# Mutating an antibody Fv against a putative pterin-4-alpha-carbinolamine dehydratase

The target was a putative bacterial pterin-4-alpha-carbinolamine dehydratase: MPETLNPQQFNDLDNWDVDEKGQKISRSFKFKDFKEAWAFMSKCADYAEKMDHHPEWSNVYNKVEVTLTTHDAGGLTQKDLHLAQAMNSFSG

The starting Fv, numbered sequentially along each chain, was: VH: QVQLQQSGPDVVRPGVSVKISCKGSGYDITNHEMHWVKQSHAKSLEWIGVIIALIDKIKYNQKFKGKAAITVDKSSSTAYLELARLTSEDSAIYYCASLDISLDEYYWGQGTSVTVSS VL: DIVLTQSPATLSVTPGDSVSLSCRASQTVSVSLHWYQQKSHESPRLLIKYASTLASGIPSRFSGSGSGTDFTLSINSVETEDFGMYFCQQSSKWPLTFGAGTKLELK

Backbone model:
Amino acid sequence: MPETLNPQQFNDLDNWDVDEKGQKISRSFKFKDFKEAWAFMSKCADYAEKMDHHPEWSNVYNKVEVTLTTHDAGGLTQKDLHLAQAMNSFSG
Amino acid sequence: QVQLQQSGPDVVRPGVSVKISCKGSGYDITNHEMHWVKQSHAKSLEWIGVIIALIDKIKYNQKFKGKAAITVDKSSSTAYLELARLTSEDSAIYYCASLDISLDEYYWGQGTSVTVSS
Amino acid sequence: DIVLTQSPATLSVTPGDSVSLSCRASQTVSVSLHWYQQKSHESPRLLIKYASTLASGIPSRFSGSGSGTDFTLSINSVETEDFGMYFCQQSSKWPLTFGAGTKLELK
């Protein structure tokens, strides 16, 4: 079972915010149009499926809202860190 | 277990190109990120770039843009690194390194020595 | 680019000694810092992932600690098979970067 990470270690993760309880991280991504937002979400979905670790997220037009947490651990784990970093890499 | 087999050593003249292969066994390349790394004689390791076949993503280290071309053949689970217009500064050992996306673990090929001599 | 600085450059030890190797990052990498061993004429071998998690098949005499910018690899009771180069590598941001290594050698 992966151990939870100290939420403060996520404070320096580019553009992600740690929630008040230190159990979730979130980021908003903005793209040129819906087509680019959907392409981003499609790539992230495929990658998340290979990790067996999935985001809580929503999309309105060119904006994608993402929240990451590890439900089974009750907090943040290495899986959340890995997926967040991958999403950052895929957005740029 | 993932095992990566790289193509054999090359001794080449300046100005030509070389293409290095990295073939995996027990492995579907779409489950991995394939990274390429240069190790010079100064024992420095430099990341060349990555291909993520699952999502058709390629990223190069800016230092290697115009020098390196990374490709993949999904049907044979083989990744390739092509190095163009070789100079003596390109003489190095080149590694493929596969990141298993599920396990978050890296597996390395045995390395391919490239020697550029006049 | 994130620069990783390893120290010392060389450690000369006798088997049975316990040692610590340092890696310092030029900016925070959270816990996305990994350690490799490379023996002469071999490819790098992953020892520690995410600062402190032992990689598959690695002996428990290896351990890692740290977060942010300061990281340590420890070897408890060095064995003769442990001599070689040790590199740290960050995966926080592309381009991935490596330290210059610490050589662990017989005193």

Every structure and effect described here came from computing and comparing models, not from measurement.

## Step 1: heavy-chain I101T + light-chain S32T

Engineered into the starting design, the first template, these mutations greatly loosened predicted binding. Heavy-chain I101 in CDR-H3 had rested against target Y47, K50 and M51, and light-chain S32 in CDR-L1 had hydrogen-bonded to target Q85. The variant could not be placed reliably, so its contacts offered no explanation, and it was dropped.

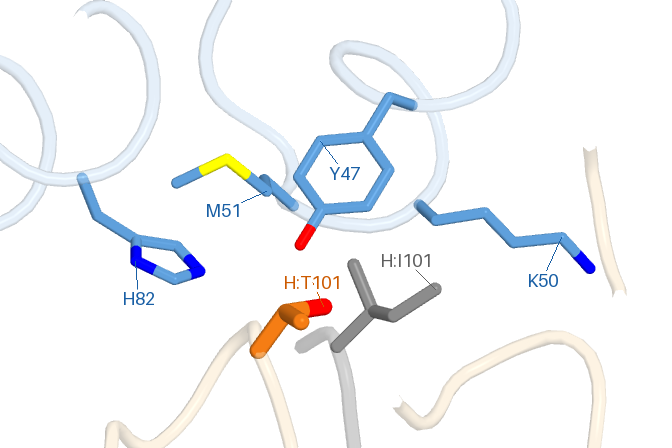
Heavy-chain I101T, with the old side chain gray, the new one orange, and target Y47, K50, M51 and H82 blue. These views use one predicted model apiece and draw its polar contacts as dashes; the discussion ignores those that don't recur across predictions.

## Step 2: heavy-chain I101Y + light-chain S30T + S91R

Given these mutations, the Fv was expected to bind far worse, and the template stood. Light-chain S30 had hydrogen-bonded to the backbone of target Q9, and light-chain S91 had grazed target Q85. The bulkier tyrosine or arginine may have crowded the interface, but no dependable pose emerged to show it.

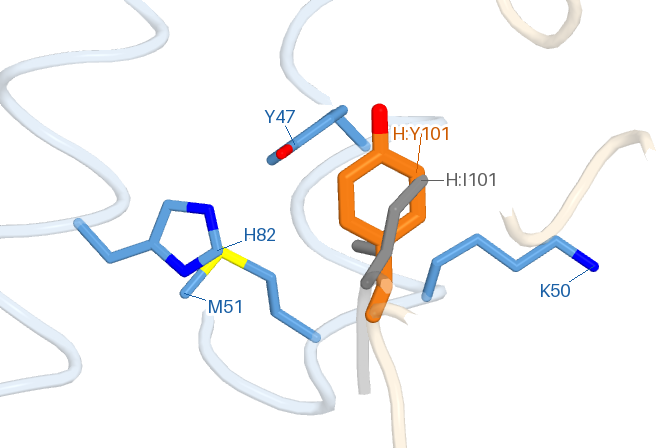
Heavy-chain I101Y laid onto the template's pose, beside target Y47, K50, M51 and H82.

## Step 3: heavy-chain K57F + S102T + light-chain V31L

What these mutations did was boost predicted binding, and the variant became the template. In CDR-H2, K57 had only brushed target S89, whereas F57 lay against target F90, an aromatic partner. Heavy-chain T102 hydrogen-bonded to the backbone of target K50, replacing a bond from its own backbone to target K79. Light-chain L31 kept target Q9 and also reached L5. Added nonpolar contact plausibly helped, although no mutation was isolated.

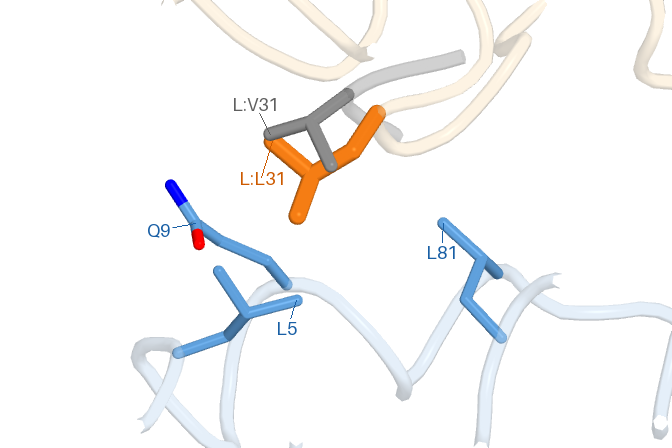
Light-chain V31L with target L5, Q9 and L81.

## Step 4: heavy-chain E33R + T102S + light-chain L31I

Predicted affinity was greatly diminished versus the template, which was retained. Heavy-chain R33 still hydrogen-bonded to target Y47 but reversed the position's charge. Heavy-chain S102 lost the bond to target K50, and heavy-chain D104 let go of target H82. Light-chain I31 added contact with target L81, apparently too little to compensate.

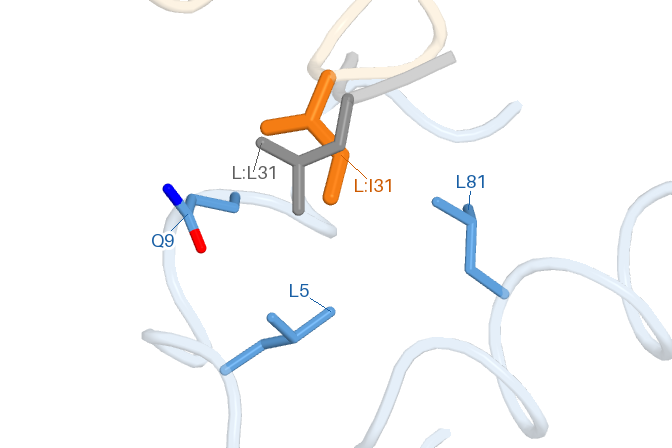
Light-chain L31I with target L5, Q9 and L81.

## Step 5: heavy-chain T30Q + light-chain S30P + Y50T

This variant was modelled as a far worse binder and set aside. Light-chain P30 touched target Q9 and L81 but, lacking a donor, could not keep serine's hydrogen bond. In CDR-L2, the small T50 retained target Q78 but lost L81. Heavy-chain Q30 remained marginal, while heavy-chain D104 lost target H82 and light-chain L31 lost target Q9.

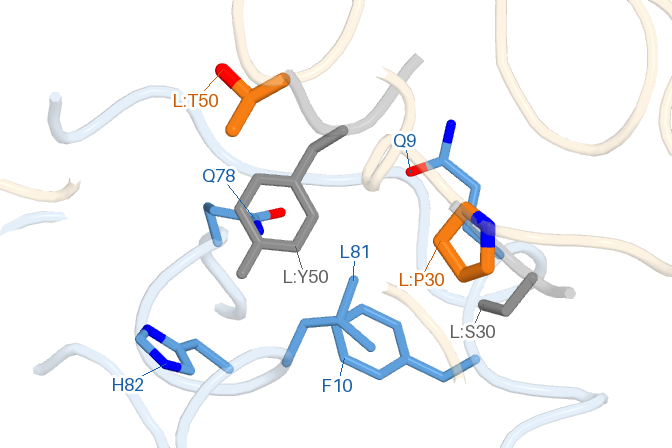
Light-chain S30P + Y50T with target Q9, F10, Q78, L81 and H82.

## Step 6: heavy-chain N31K + I101V

Built into the template, this pair sharply loosened predicted binding and was not kept. In CDR-H1, N31 had hydrogen-bonded to target K50, but K31 found no lasting partner. Heavy-chain V101 left target Y47, K50 and M51, its backbone bonding to S89 instead, and heavy-chain F57 lost target F90. The loops appeared to have slipped along the surface.

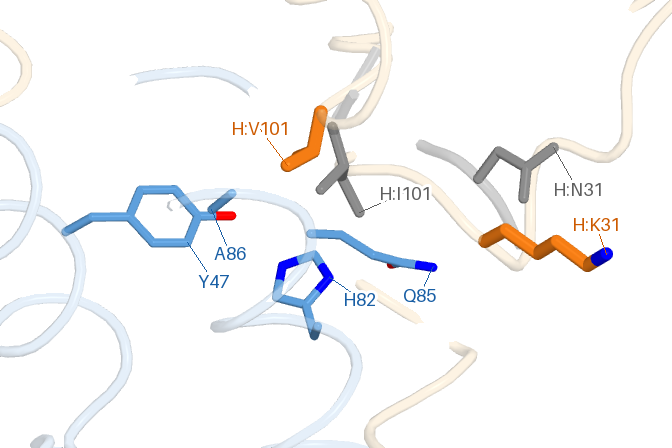
Heavy-chain N31K + I101V with target Y47, H82, Q85 and A86, the old binder laid onto the new pose.

## Step 7: heavy-chain I101W + D104Y + light-chain T28Q

With these mutations, the Fv was expected to bind much worse, so the template stayed. Heavy-chain W101 exchanged target K50 for H82, and heavy-chain Y104 spread from target H82 to M51 and K79. The hydrogen bonds from heavy-chain T102 to target K50 and from light-chain position 28 to target D12 disappeared. The large rings may together have displaced CDR-H3.

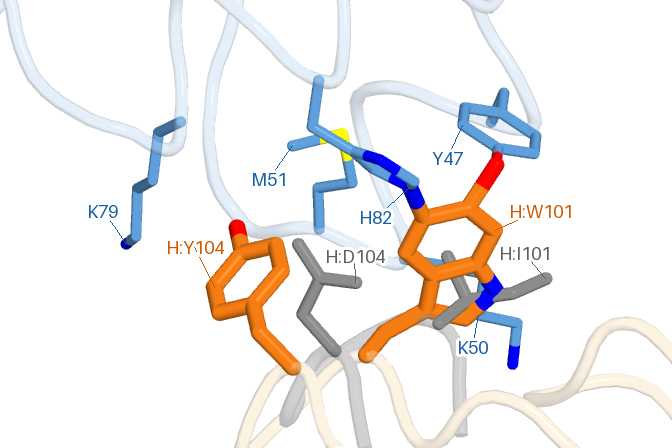
Heavy-chain I101W + D104Y with target Y47, K50, M51, K79 and H82.

## Step 8: heavy-chain L54E + light-chain K93Y

The effect of this pair was to reduce predicted binding greatly, and it was discarded. In CDR-H2, L54 had leaned on target D46 and K50, whereas E54 hydrogen-bonded to target Q78 in a different pose. In CDR-L3, Y93 gave up lysine's salt bridge to target D14. Replacing a nonpolar contact with a charge may have encouraged the move.

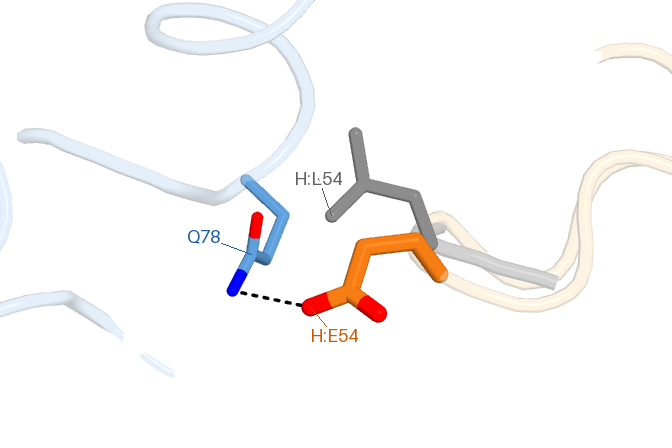
Heavy-chain L54E with target Q78, the old binder laid onto the new pose.

## Step 9: heavy-chain F57L + T102V + light-chain S30G

Computed affinity fell below that of the template, which was kept. Heavy-chain L57 still met target F90, though without an aromatic ring. Heavy-chain V102 and light-chain G30 lacked their predecessors' hydroxyls and lost the bonds to the backbones of target K50 and Q9, respectively. Any of these changes could have contributed.

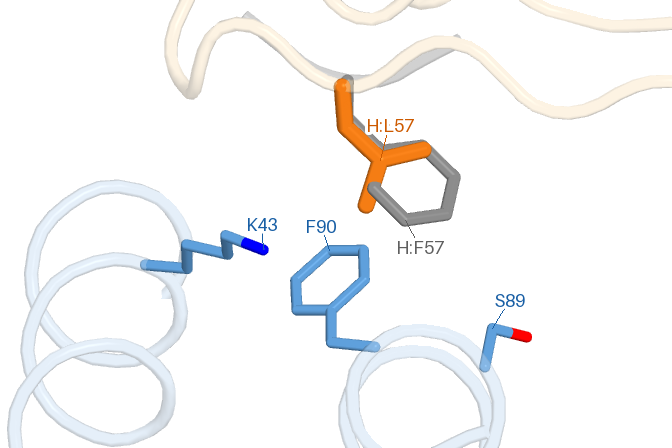
Heavy-chain F57L with target K43, S89 and F90.

## Step 10: heavy-chain I101V + D104L + light-chain W94Y

This variant was modelled as a better binder and became the template. Heavy-chain V101 held target Y47, K50 and M51, so valine did not inevitably cause the shift of step 6. Heavy-chain L104 gave up aspartate's hydrogen bond to target H82 but lay across Q78, K79 and H82, whose carbon-rich portions probably suited leucine.

Light-chain Y94 only skimmed target S89, where tryptophan had rested. Meanwhile, heavy-chain F57 reached that serine, the backbone of heavy-chain T102 bonded to target K79, and light-chain Y50 hydrogen-bonded to target H82.

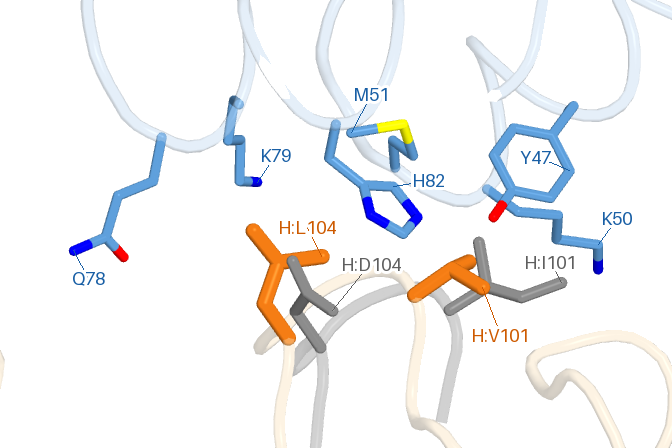
Heavy-chain I101V + D104L with target Y47, K50, M51, Q78, K79 and H82.

## Step 11: heavy-chain L104F + light-chain L31F

Introduced into the template, these phenylalanines loosened predicted binding and were not retained. Heavy-chain F104 kept only target H82, and heavy-chain T102 lost its bond to target K79. Light-chain F31 added target N6 and F10 to L5 and Q9, but the losses in CDR-H3 may have outweighed that broader contact.

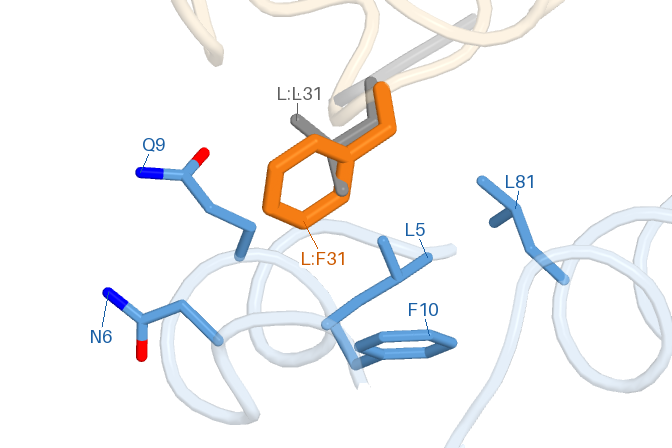
Light-chain L31F with target L5, N6, Q9, F10 and L81.

## Step 12: heavy-chain T30N + L54A + L99Q

Given this set, the Fv was expected to bind worse, leaving the template unchanged. Heavy-chain T30 and L99 had been peripheral, and their replacements made no stable contact. Heavy-chain A54 lost target D46 and K50, and the pose changed. Together with step 8, this suggested that leucine at position 54 helped fix the Fv's orientation.

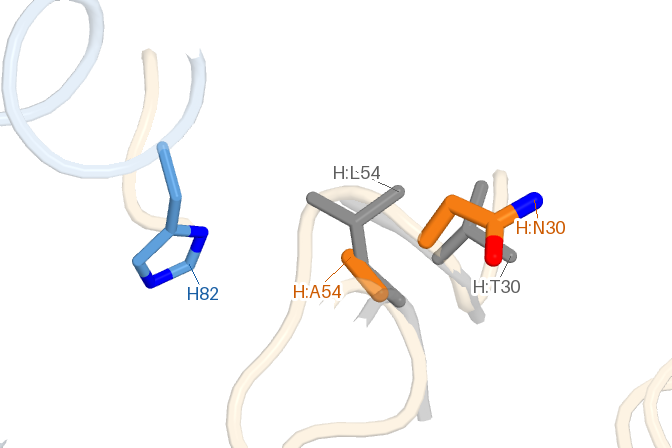
Heavy-chain T30N + L54A with target H82, the old binder laid onto the new pose.

## Step 13: heavy-chain E33W + I55Q + light-chain S92L

What this set did was reduce predicted binding severely, and it was dropped. Heavy-chain E33 had hydrogen-bonded to target Y47, heavy-chain I55 had lain against target K43 and F90, and light-chain S92 had grazed target Q85. Without a trustworthy pose for the variant, the cause remained unresolved.

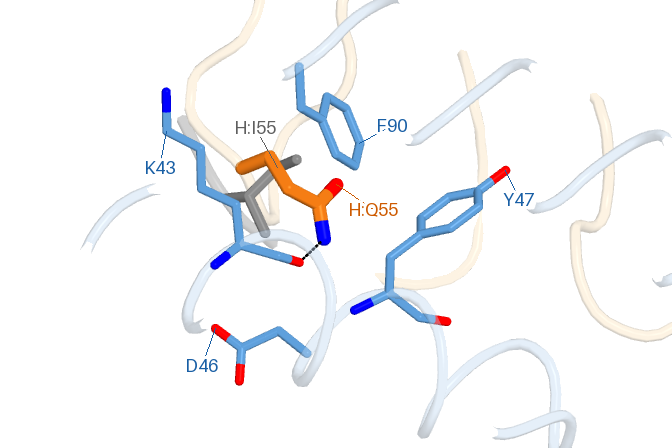
Heavy-chain I55Q with target K43, D46, Y47 and F90.

## Step 14: heavy-chain T30Q + V101Q + light-chain S92N

Predicted affinity was far below that of the template, which stood. Heavy-chain Q101 kept target Y47 and K50 but lost M51, and its polar amide may have suited this largely nonpolar patch poorly. Heavy-chain Q30 stayed at the fringe of target K50. A new hydrogen bond from light-chain N92 to target Q85 did not rescue the variant.

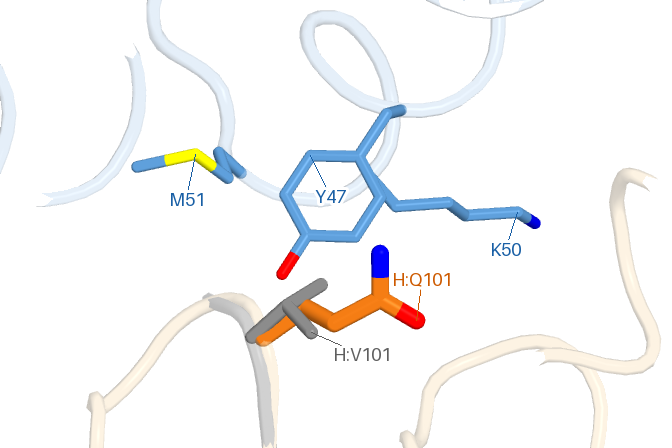
Heavy-chain V101Q with target Y47, K50 and M51.

## Step 15: light-chain T28K + S32L + K49L

This change was modelled as roughly neutral and was not carried forward. Light-chain K28 replaced a hydrogen bond to target D12 with a salt bridge. Light-chain L32 traded its bond to target Q85 for packing against L81 and Q85, while framework L49 stayed marginal. Neighbouring light-chain residues gained contacts too, but the exchanges apparently balanced.

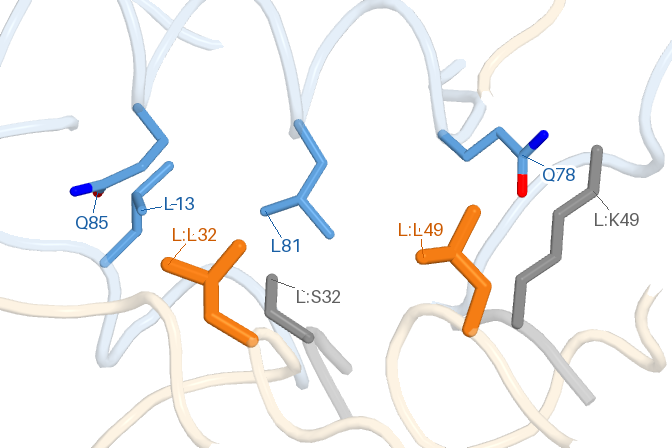
Light-chain S32L + K49L with target L13, Q78, L81 and Q85.

## Step 16: light-chain T28L + K93Y

Engineered into the template, this pair approximately preserved predicted binding and was not adopted. Light-chain L28 touched target D12 without hydrogen bonding, and light-chain S92 gained a bond to target Q85. Light-chain Y93 replaced the salt bridge to target D14 with a hydrogen bond and packing. Its tolerance here pointed to heavy-chain L54E as the likelier culprit in step 8.

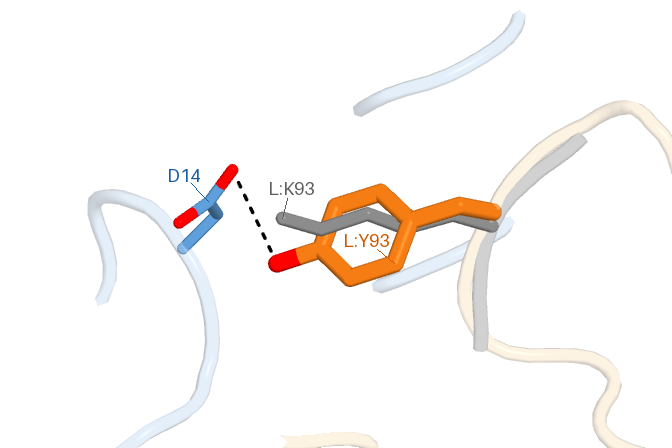
Light-chain K93Y with target D14.

## Step 17: heavy-chain N31K + H32N

With these CDR-H1 mutations, the Fv was expected to bind better, and both were kept. Heavy-chain K31 lay against target K50 without asparagine's hydrogen bond, while heavy-chain N32 just brushed the same lysine, where histidine had made no persistent contact. These contacts did not explain the gain. N31K had also accompanied the loss in step 6, so its own contribution remained uncertain.

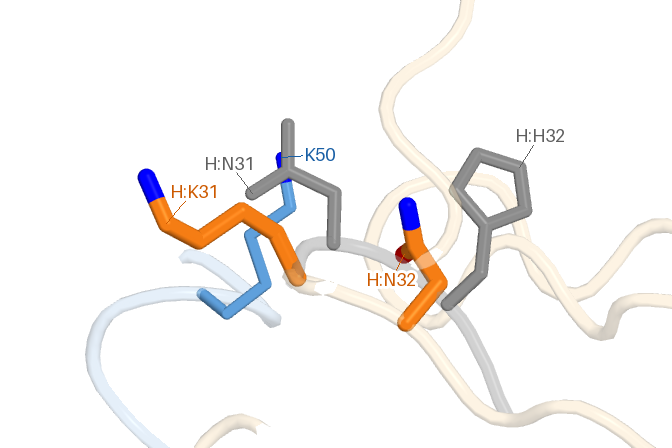
Heavy-chain N31K + H32N with target K50.

## Heavy-chain N31K + H32N + K57F + I101V + S102T + D104L + light-chain V31L + W94Y

The best design combined steps 3, 10 and 17. Its interface was confidently modelled, and it was predicted to bind far better than the starting Fv.

Its sequence was: VH: QVQLQQSGPDVVRPGVSVKISCKGSGYDITKNEMHWVKQSHAKSLEWIGVIIALIDFIKYNQKFKGKAAITVDKSSSTAYLELARLTSEDSAIYYCASLDVTLLEYYWGQGTSVTVSS VL: DIVLTQSPATLSVTPGDSVSLSCRASQTVSLSLHWYQQKSHESPRLLIKYASTLASGIPSRFSGSGSGTDFTLSINSVETEDFGMYFCQQSSKYPLTFGAGTKLELK

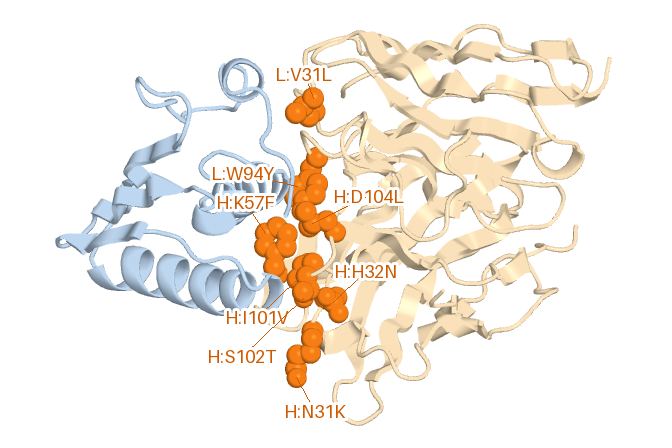
The final complex, with the target pale blue, the binder pale orange and side chains differing from the start as orange spheres.

## What the predictions favored

In CDR-H3, the predictions favored a branched aliphatic residue at 101 against target Y47, K50 and M51, threonine at 102 bonding to target K50 and K79, and leucine at 104 across target Q78, K79 and H82. In CDR-H2, they favored a nonpolar face, with I52, I55 and aromatic F57 around target F90, and L54 against target D46 and K50. Heavy-chain E33 supplied a hydrogen-bond partner for target Y47.

The favored light chain placed L31 against target L5 and Q9, and Y50 against target Q78, L81 and H82. Its small hydroxyl residues S30, S32 and T53 bonded to target Q9, Q85 and Q78, respectively. Light-chain positions 28, 32 and 93 tolerated other chemistry when contact with their partners survived.

The predictions disfavored variants with aromatic or polar residues at heavy-chain 101, aromatics at heavy-chain 104, replacements of heavy-chain E33 or L54, or replacements of light-chain S30 or Y50. Because mutations always came in groups, each of these preferences remained an inference.